Working a nanobody into a mixed greasy and charged groove on a SAD domain

The difficulty with this site is that it asks for two kinds of chemistry at once. Leucines, isoleucine, prolines and a phenylalanine offer greasy surface, but arginines and aspartates sit right among them. A binder has to cover the nonpolar patches without burying a charge that has no partner, and it has to place its own charges where an opposite one waits. The target is the threonyl/alanyl tRNA synthetase SAD domain-containing protein from Alcaligenes, and the binder is a nanobody (VHH). Everything below is computed, not measured: a structure prediction model supplies the poses, and its interface score, not a lab assay, decides how each design ranks.

Target sequence: MLHYLHVRLPLGPVELHIDRAHRLEHARLHTAGHLIGHLVERIGWQAVKAHHWRGESRVVFRNPKDALPPFLDDLSNRCAEQIQLAQPISISFQEGRRQVEIGSLGCYPCGGTHVENTSELNGLKIIRITNKKDELSIHYEMMN

Starting nanobody: EVQLVESGGGLVQAGGSLRLSCVASGIILEGRLLAWYRQPPGNERDWVATITRGRTSYADSVKGRFTVSRDNAKNTLYLQMNSLEPEDTATYYCWDFVLDIWGQGTLVTVSS

Folding the sequences together gives this model.
Amino acid sequence: MLHYLHVRLPLGPVELHIDRAHRLEHARLHTAGHLIGHLVERIGWQAVKAHHWRGESRVVFRNPKDALPPFLDDLSNRCAEQIQLAQPISISFQEGRRQVEIGSLGCYPCGGTHVENTSELNGLKIIRITNKKDELSIHYEMMN
Amino acid sequence: EVQLVESGGGLVQAGGSLRLSCVASGIILEGRLLAWYRQPPGNERDWVATITRGRTSYADSVKGRFTVSRDNAKNTLYLQMNSLEPEDTATYYCWDFVLDIWGQGTLVTVSS
Repeated sequence: MLHYLHVRLPLGPVELHIDRAHRLEHARLHTAGHLIGHLVERIGWQAVKAHHWRGESRVVFRNPKDALPPFLDDLSNRCAEQIQLAQPISISFQEGRRQVEIGSLGCYPCGGTHVENTSELNGLKIIRITNKKDELSIHYEMMN
Repeated sequence: EVQLVESGGGLVQAGGSLRLSCVASGIILEGRLLAWYRQPPGNERDWVATITRGRTSYADSVKGRFTVSRDNAKNTLYLQMNSLEPEDTATYYCWDFVLDIWGQGTLVTVSS
């Protein structure tokens, strides 16, 4: 279930708060996945897919450049730096296509929902990194 | 304050060799994920090599010719460049992954 979504129903005020919280969590996981993707691509990996669900969040990479996997503490510290910088997440349009940029890490096309600032990723935790047969998976969660 | 300062660039004939240095202050380089990048004139920065905890990797265009290493006693990152080609002409930068900091760069010009 790579893109498992909640079914939306007409909601009252209390139900809207619960549904809004789930959408915020998904947006945080989605933005965190793109952050991890950009950072790991900077050391030679190619992001090929991602999962943005609680308990199933990971970014998967291939190694076309024979790159080294990062150590967990290095990636965790780098993510923490980005979060502490509190950089904006910008939306723009290029040739009619929606582009998203986390801070100044470079634009990417994305129609999905993102948080507005990297500080909203506080609580991001890198759970484990696995590397098998030129496939790198980085598992993460939002701990709050 | 953390600083990375590259040196060792210059003019060299094709087929020649150079060793670049990146000296760090304010941070201990041992065990850190570090990379060399290069920016050819009029182009974007390209990844060259990475070192982390004794492991190394290289872009295809430099494999077998370039070697990245670290001298922990001198807190210095090196890039040994052999068999240089005109296409290696660029400003070379060292980079720290965690802090996302760059040196000022050192220019390497390879003449035919």

Residues are numbered sequentially along each chain, so the nanobody numbers are not a standard antibody scheme. In the starting model, the binder's CDR3 does much of the work. F97 sits among the target's L39, I43, D74, L75 and R78, and D100 forms salt bridges with the target's R42 and R78. In CDR2, R53 pairs with the target's D73 and D74 and lies on F71, while R55 and S57 cover the loop around L68. L33 in CDR1 rests on I43 and P70. Each step below changes the best design so far, and a replacement is carried forward only if the result ranks higher.

The first step is T50->V, in CDR2. It ranks higher and becomes the best design so far. The binder's T50 only grazes the target's L68, whereas V50 settles against I43. The two side chains are close in size, so the likely gain is in polarity: a methyl group suits a greasy neighbor better than a hydroxyl does.

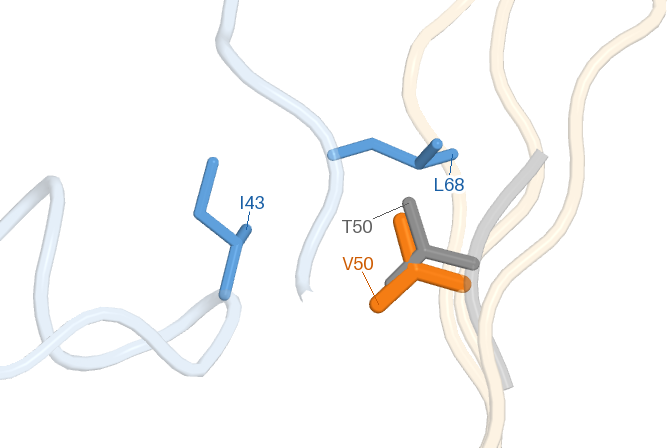
T50->V beside the target's I43 and L68, with the old side chain in gray, the new one in orange and the target's residues in blue. These views use one predicted model apiece and draw its polar contacts as dashes; the text follows the consensus of the predictions, so the two can differ.

Next comes L99->V, in CDR3. This one ranks lower, so L99 stays. Both the old leucine and the new valine make only slight contact with the target's E81, so the contacts don't explain the drop. Valine is the smaller side chain, but nothing listed shows what that costs.

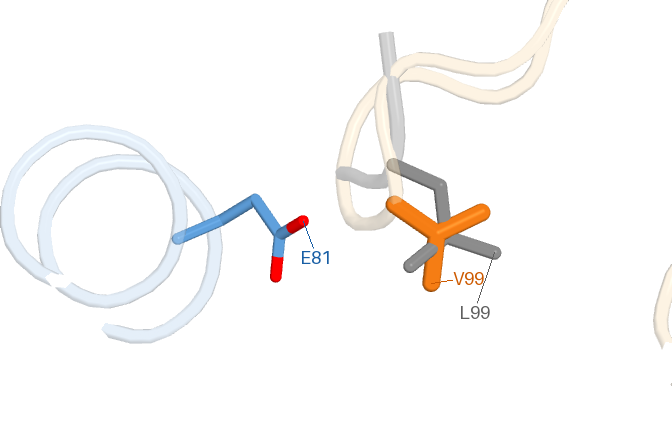
L99->V next to the target's E81.

The following step pairs T52->H in CDR2 with V98->T in CDR3. Predicted affinity falls sharply, and neither replacement is kept. Before the change, the binder's T52 lightly touches the target's L68, F71 and D74, and V98 sits against D74 and N77. Afterward the model can't place the interface with confidence, so there are no new contacts to compare. With two replacements made together, the loss can't be assigned to either.

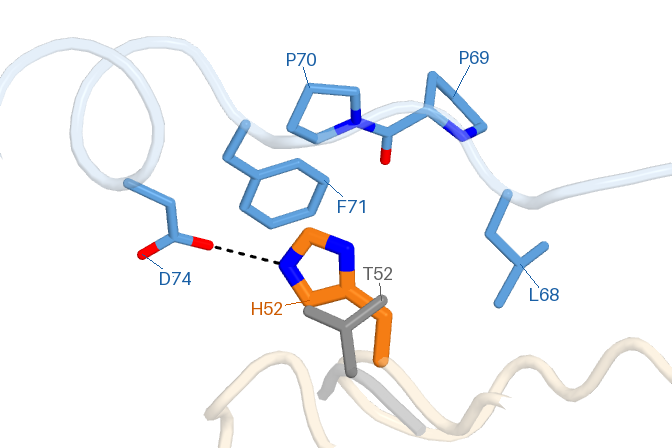
T52->H near the target's L68, P69, P70, F71 and D74.

Another pair joins the two loops: R53->H and V98->N. The design ranks far lower, and the best design so far is unchanged. R53 had been pairing with the target's D73 and D74 while lying on F71, and V98 had been resting on D74 and N77. The variant has no reliable pose. Histidine carries a weaker positive charge than arginine, which may be part of the trouble, but the asparagine changed at the same time.

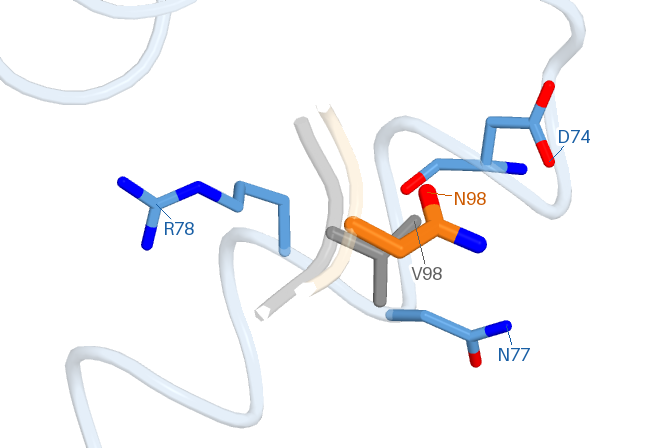
V98->N near the target's D74, N77 and R78.

R53->H returns in the next step, this time with F97->E in CDR3. Again the design is predicted to bind much worse, and it is dropped. The binder's F97 sits against the target's L39, I43, L75 and R78, and its backbone hydrogen-bonds to R78. Glutamate would put a negative charge among mostly greasy side chains, a plausible source of harm, yet the R53 change is there too and the new pose is not trustworthy.

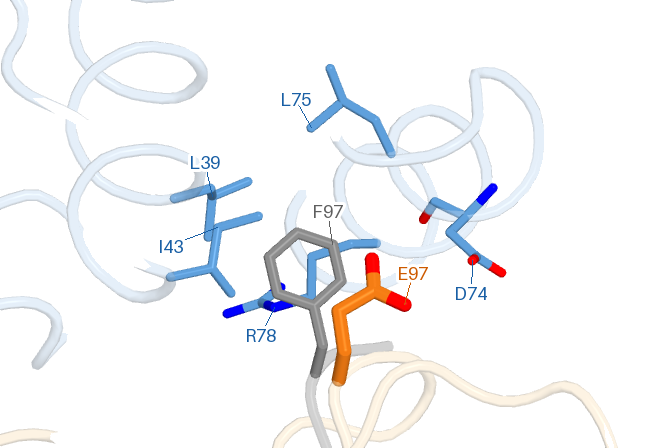
F97->E, with the variant laid onto the earlier design's pose, near the target's L39, I43, D74, L75 and R78.

T56->D and S57->G, neighbors in CDR2, are tried together. The pair ranks lower and is not kept. At 56, threonine and aspartate alike only skim the target's L68. At 57, the serine side chain hydrogen-bonds to the backbone of the target's D66 and covers A67 and L68, while glycine is left with faint contact to D66 and L68. Glycine has no side chain to do that job, which probably contributes, though the pairing prevents a firm verdict. V50 gains contact with L68, and that doesn't make up the difference.

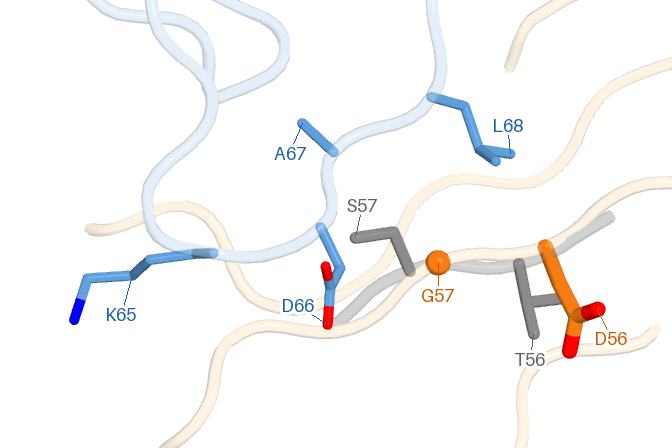
S57->G and T56->D near the target's K65, D66, A67 and L68.

The next step is R55->I, also in CDR2. It is predicted to bind worse, so R55 remains. Both side chains lie against the target's L68. Elsewhere, the binder's T52 picks up a hydrogen bond to D74, but L33 loses its contact with P70. That lost greasy contact may account for some of the drop; the contacts at position 55 itself don't.

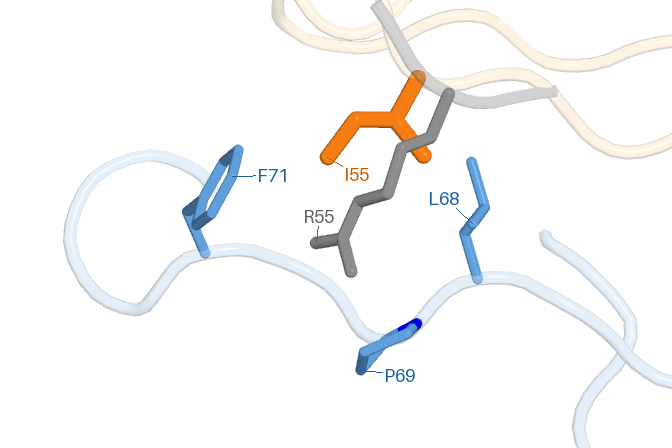
R55->I near the target's L68, P69 and F71.

L33->Y in CDR1 is then combined with S57->L in CDR2. The result ranks far lower and is discarded. The binder's L33 had been resting on the target's I43 and P70, and S57 had been holding the D66 backbone and covering A67 and L68. Neither new side chain gets a dependable position. Both are bulkier than what they replace, so crowding is possible, but the model doesn't show which one matters.

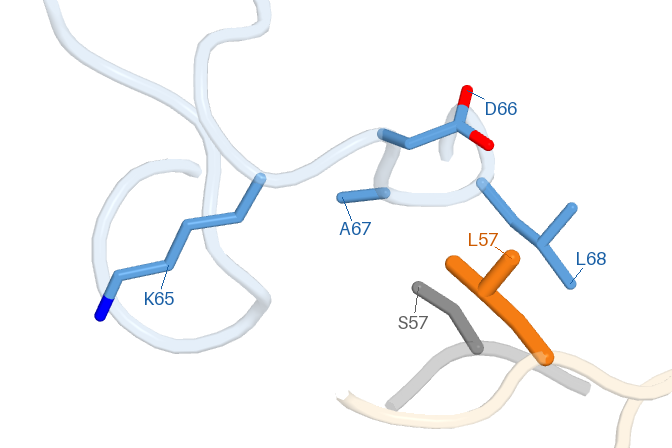
S57->L near the target's K65, D66, A67 and L68.

L33->N is tested alone. Its predicted affinity drops steeply, and L33 stays. The leucine's contacts with the target's I43 and P70 have no confident replacement in the variant. Asparagine is short and polar, so the likely reason is that it offers too little nonpolar surface to this greasy spot.

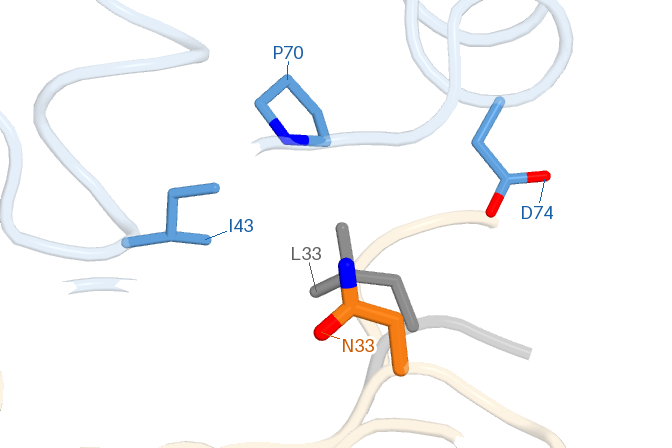
L33->N near the target's I43, P70 and D74.

At R55->E, the charge in CDR2 is reversed outright. The design ranks about level with the best design so far, and with no gain to show, R55 is retained. Both the arginine and the glutamate lie against the target's L68. The simplest inference is that the sign of the charge matters little here.

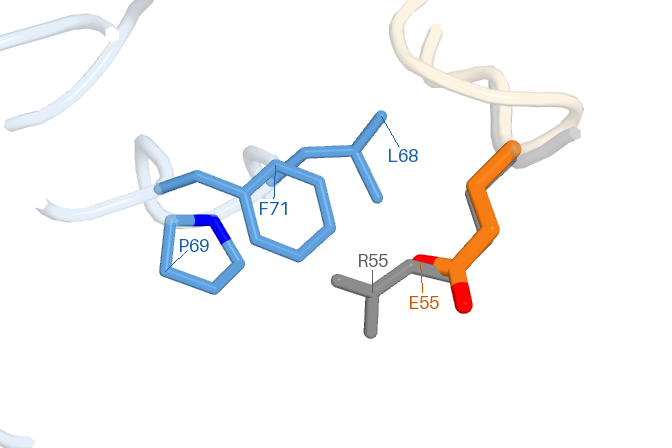
R55->E near the target's L68, P69 and F71.

L33->I and S57->Q go in together. The pair is predicted to bind far worse and is not carried forward. Isoleucine is as greasy as leucine and about the same size, and glutamine is polar like serine but longer. The earlier contacts, L33 with the target's I43 and P70 and S57 with D66, A67 and L68, can't be traced in the variant because its pose is unreliable. Which replacement does the damage remains open.

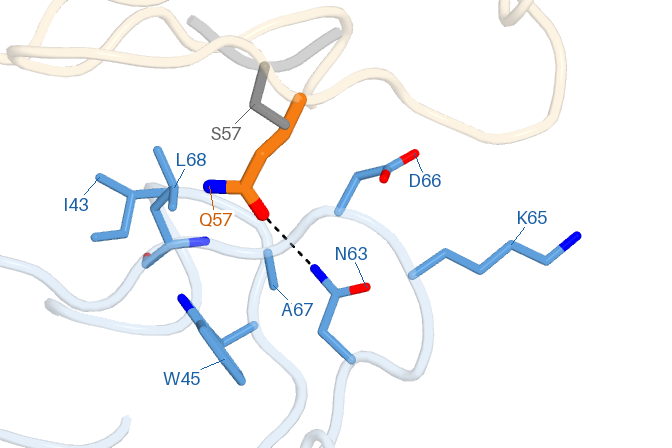
S57->Q near the target's I43, W45, N63, K65, D66, A67 and L68.

D100->E, in CDR3, keeps the charge and lengthens the side chain. It ranks far lower, and D100 stays. The aspartate bridges the target's R42 and R78 and lies against R78, but with glutamate the model loses a confident arrangement. Since the charge is the same, the extra length is the likely problem.

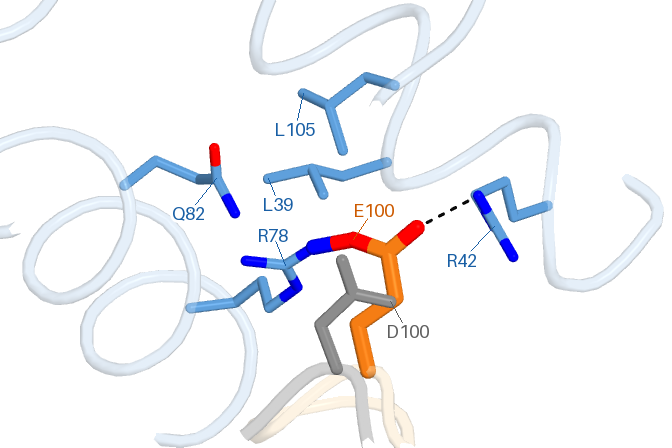
D100->E near the target's L39, R42, R78, Q82 and L105.

T56->H is paired with F97->L. Predicted affinity falls heavily, and both are dropped. The binder's T56 made only marginal contact with the target's L68, whereas F97 was surrounded by L39, I43, L75 and R78. Leucine is still nonpolar but smaller and not aromatic, so it may fill that space less well. The histidine can't be excluded as a cause, and no reliable pose settles it.

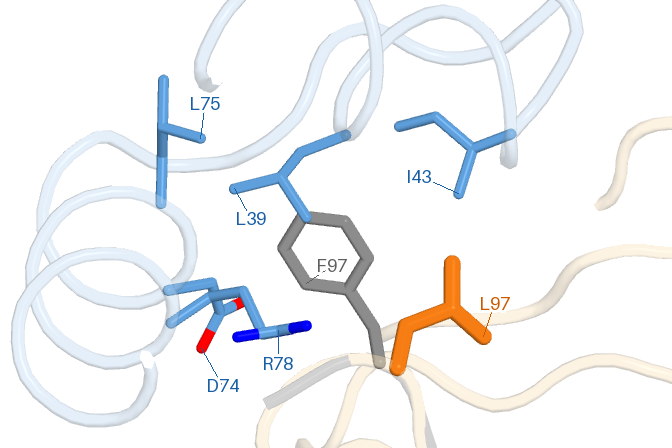
F97->L, with the variant laid onto the earlier design's pose, near the target's L39, I43, D74, L75 and R78.

T52->W is a single replacement in CDR2. It ranks far lower, so T52 is kept. Threonine makes light contact with the target's L68, F71 and D74. Tryptophan could in principle stack on F71, but the model finds no dependable place for it. Its bulk is the likely obstacle.

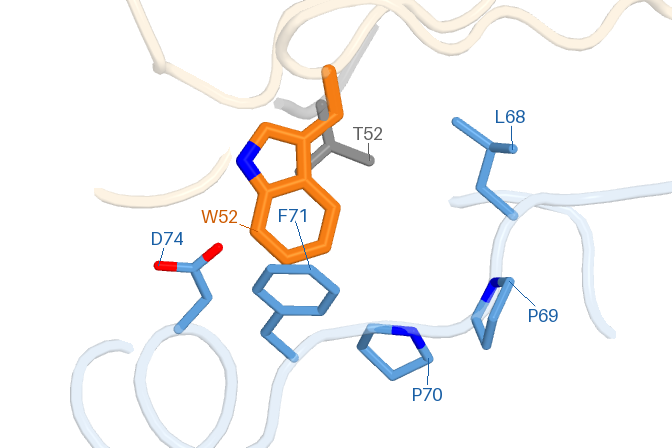
T52->W near the target's L68, P69, P70, F71 and D74.

Y58->F, at the end of CDR2, is joined by L99->Y in CDR3. The pair is predicted to bind worse and goes no further. F58 grazes the target's K65 just as Y58 did, and Y99 now lies properly against E81. Against that gain, the binder's S57 lets go of A67 and V98 lets go of D74. A larger side chain at 99 may shift its neighbors, though the two replacements aren't separated.

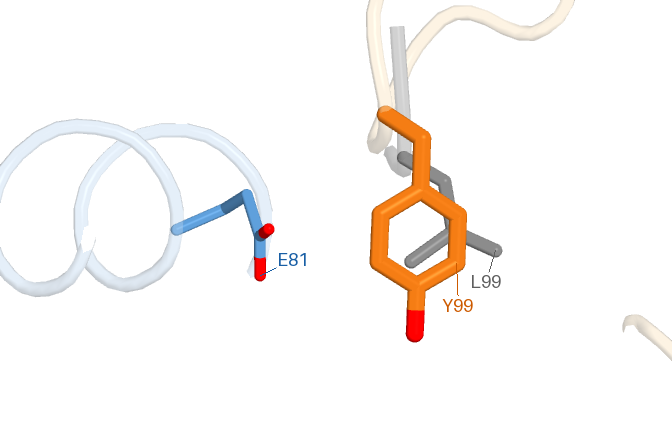
L99->Y next to the target's E81.

L33->F and F97->Y are tried together. The design ranks far lower, and both original residues stay. L33 had met the target's I43 and P70, and F97 had met L39, I43, L75 and R78. Both newcomers are aromatic; phenylalanine is bulkier than leucine, and tyrosine brings a hydroxyl toward a largely greasy pocket. Either could hurt, but the model gives no trustworthy pose to choose between them.

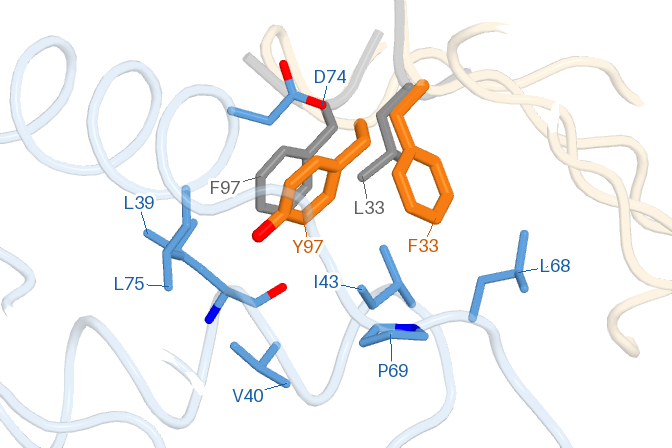
F97->Y and L33->F near the target's L39, V40, I43, L68, P69, D74 and L75.

R53->K, in CDR2, swaps one positive side chain for another. Even so, it is predicted to bind far worse, and R53 remains. The lysine still rests on the target's F71, but the salt bridge with D73 and D74 is gone. Losing that pairing is the probable reason, and it shows that a positive charge alone is not enough at this position.

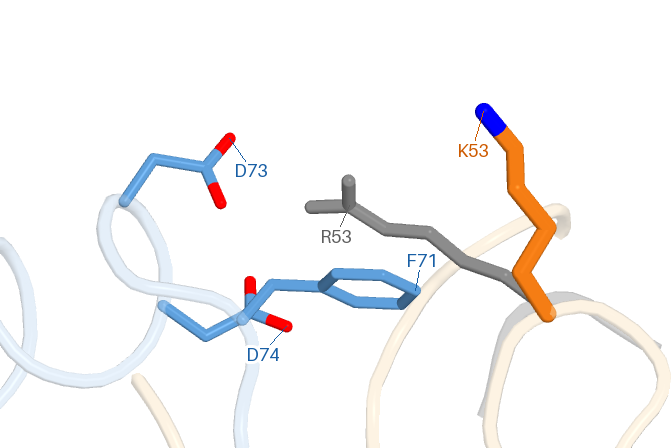
R53->K near the target's F71, D73 and D74.

L33->R and T52->D place opposite charges in CDR1 and CDR2. Together they rank higher, and both are carried forward. The binder's R33 keeps contact with the target's I43, reaches L68, and its side chain hydrogen-bonds to the backbone of L68 and P69. D52 lies against F71 but sits close to D74, a like charge that should count against it. V50 also gains L68 and L99 gains E81, while W47 loses K65, S57 loses A67 and W95 loses R42. The new hydrogen bonds are a likely source of the improvement, but the share owed to each replacement is unknown.

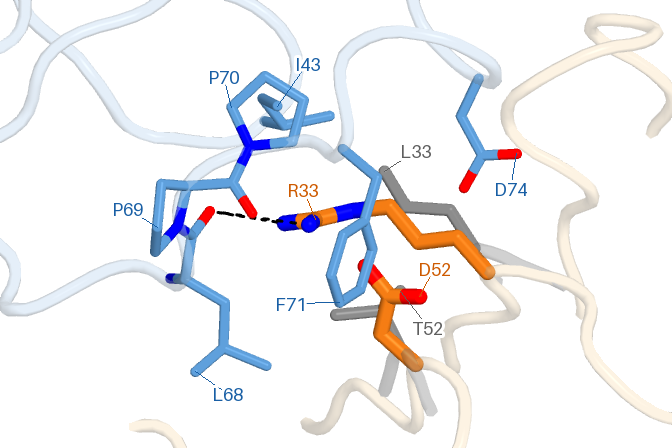
L33->R and T52->D near the target's I43, L68, P69, P70, F71 and D74.

That last design is the overall best, carrying T50->V, L33->R and T52->D. It ranks far higher than the starting nanobody, and its predicted interface is modeled with moderate confidence. Whether it binds in reality is unknown.

Final nanobody: EVQLVESGGGLVQAGGSLRLSCVASGIILEGRRLAWYRQPPGNERDWVAVIDRGRTSYADSVKGRFTVSRDNAKNTLYLQMNSLEPEDTATYYCWDFVLDIWGQGTLVTVSS

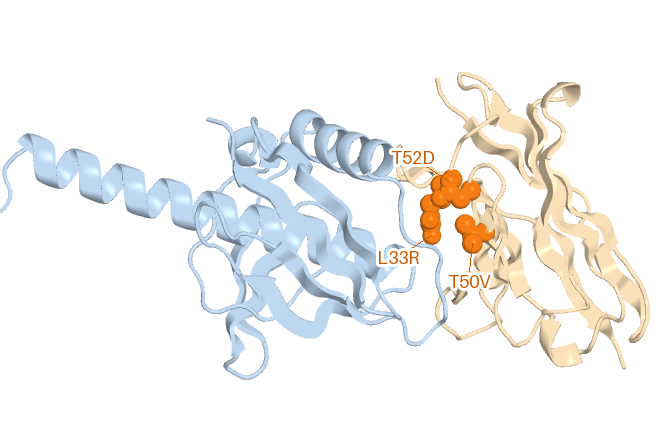
The whole final complex, with the target in pale blue, the binder in pale orange and the side chains that differ from the start as orange spheres.

What does this target want from a binder? The predictions favor an arginine at 53, where the salt bridge to the target's D73 and D74 matters along with the contact to F71; lysine alone fails to keep it. They favor an aspartate at 100, facing R42 and R78, with glutamate apparently too long. At 50, a small nonpolar side chain suits I43 and L68 better than threonine.

Position 33 needs more care. Leucine works, asparagine alone does badly, and arginine does well alongside D52, perhaps because its long chain can both lie on I43 and reach the loop backbone. Tyrosine, isoleucine and phenylalanine were tried only in losing pairs. At 52, tryptophan is best avoided, and aspartate is supported only together with R33.

Phenylalanine at 97 is the safest choice for the greasy patch around I43 and L75, since every design that replaces it ranks far lower, though always with a second change. The same caution covers V98 and S57, which are best left alone for now. Leucine at 99 is preferred over valine. Position 55 is more forgiving about charge, with arginine and glutamate about equal, but isoleucine ranks lower. Overall, the predictions favor matching charges precisely, keeping the greasy contacts filled, and avoiding added bulk where the fit is already close.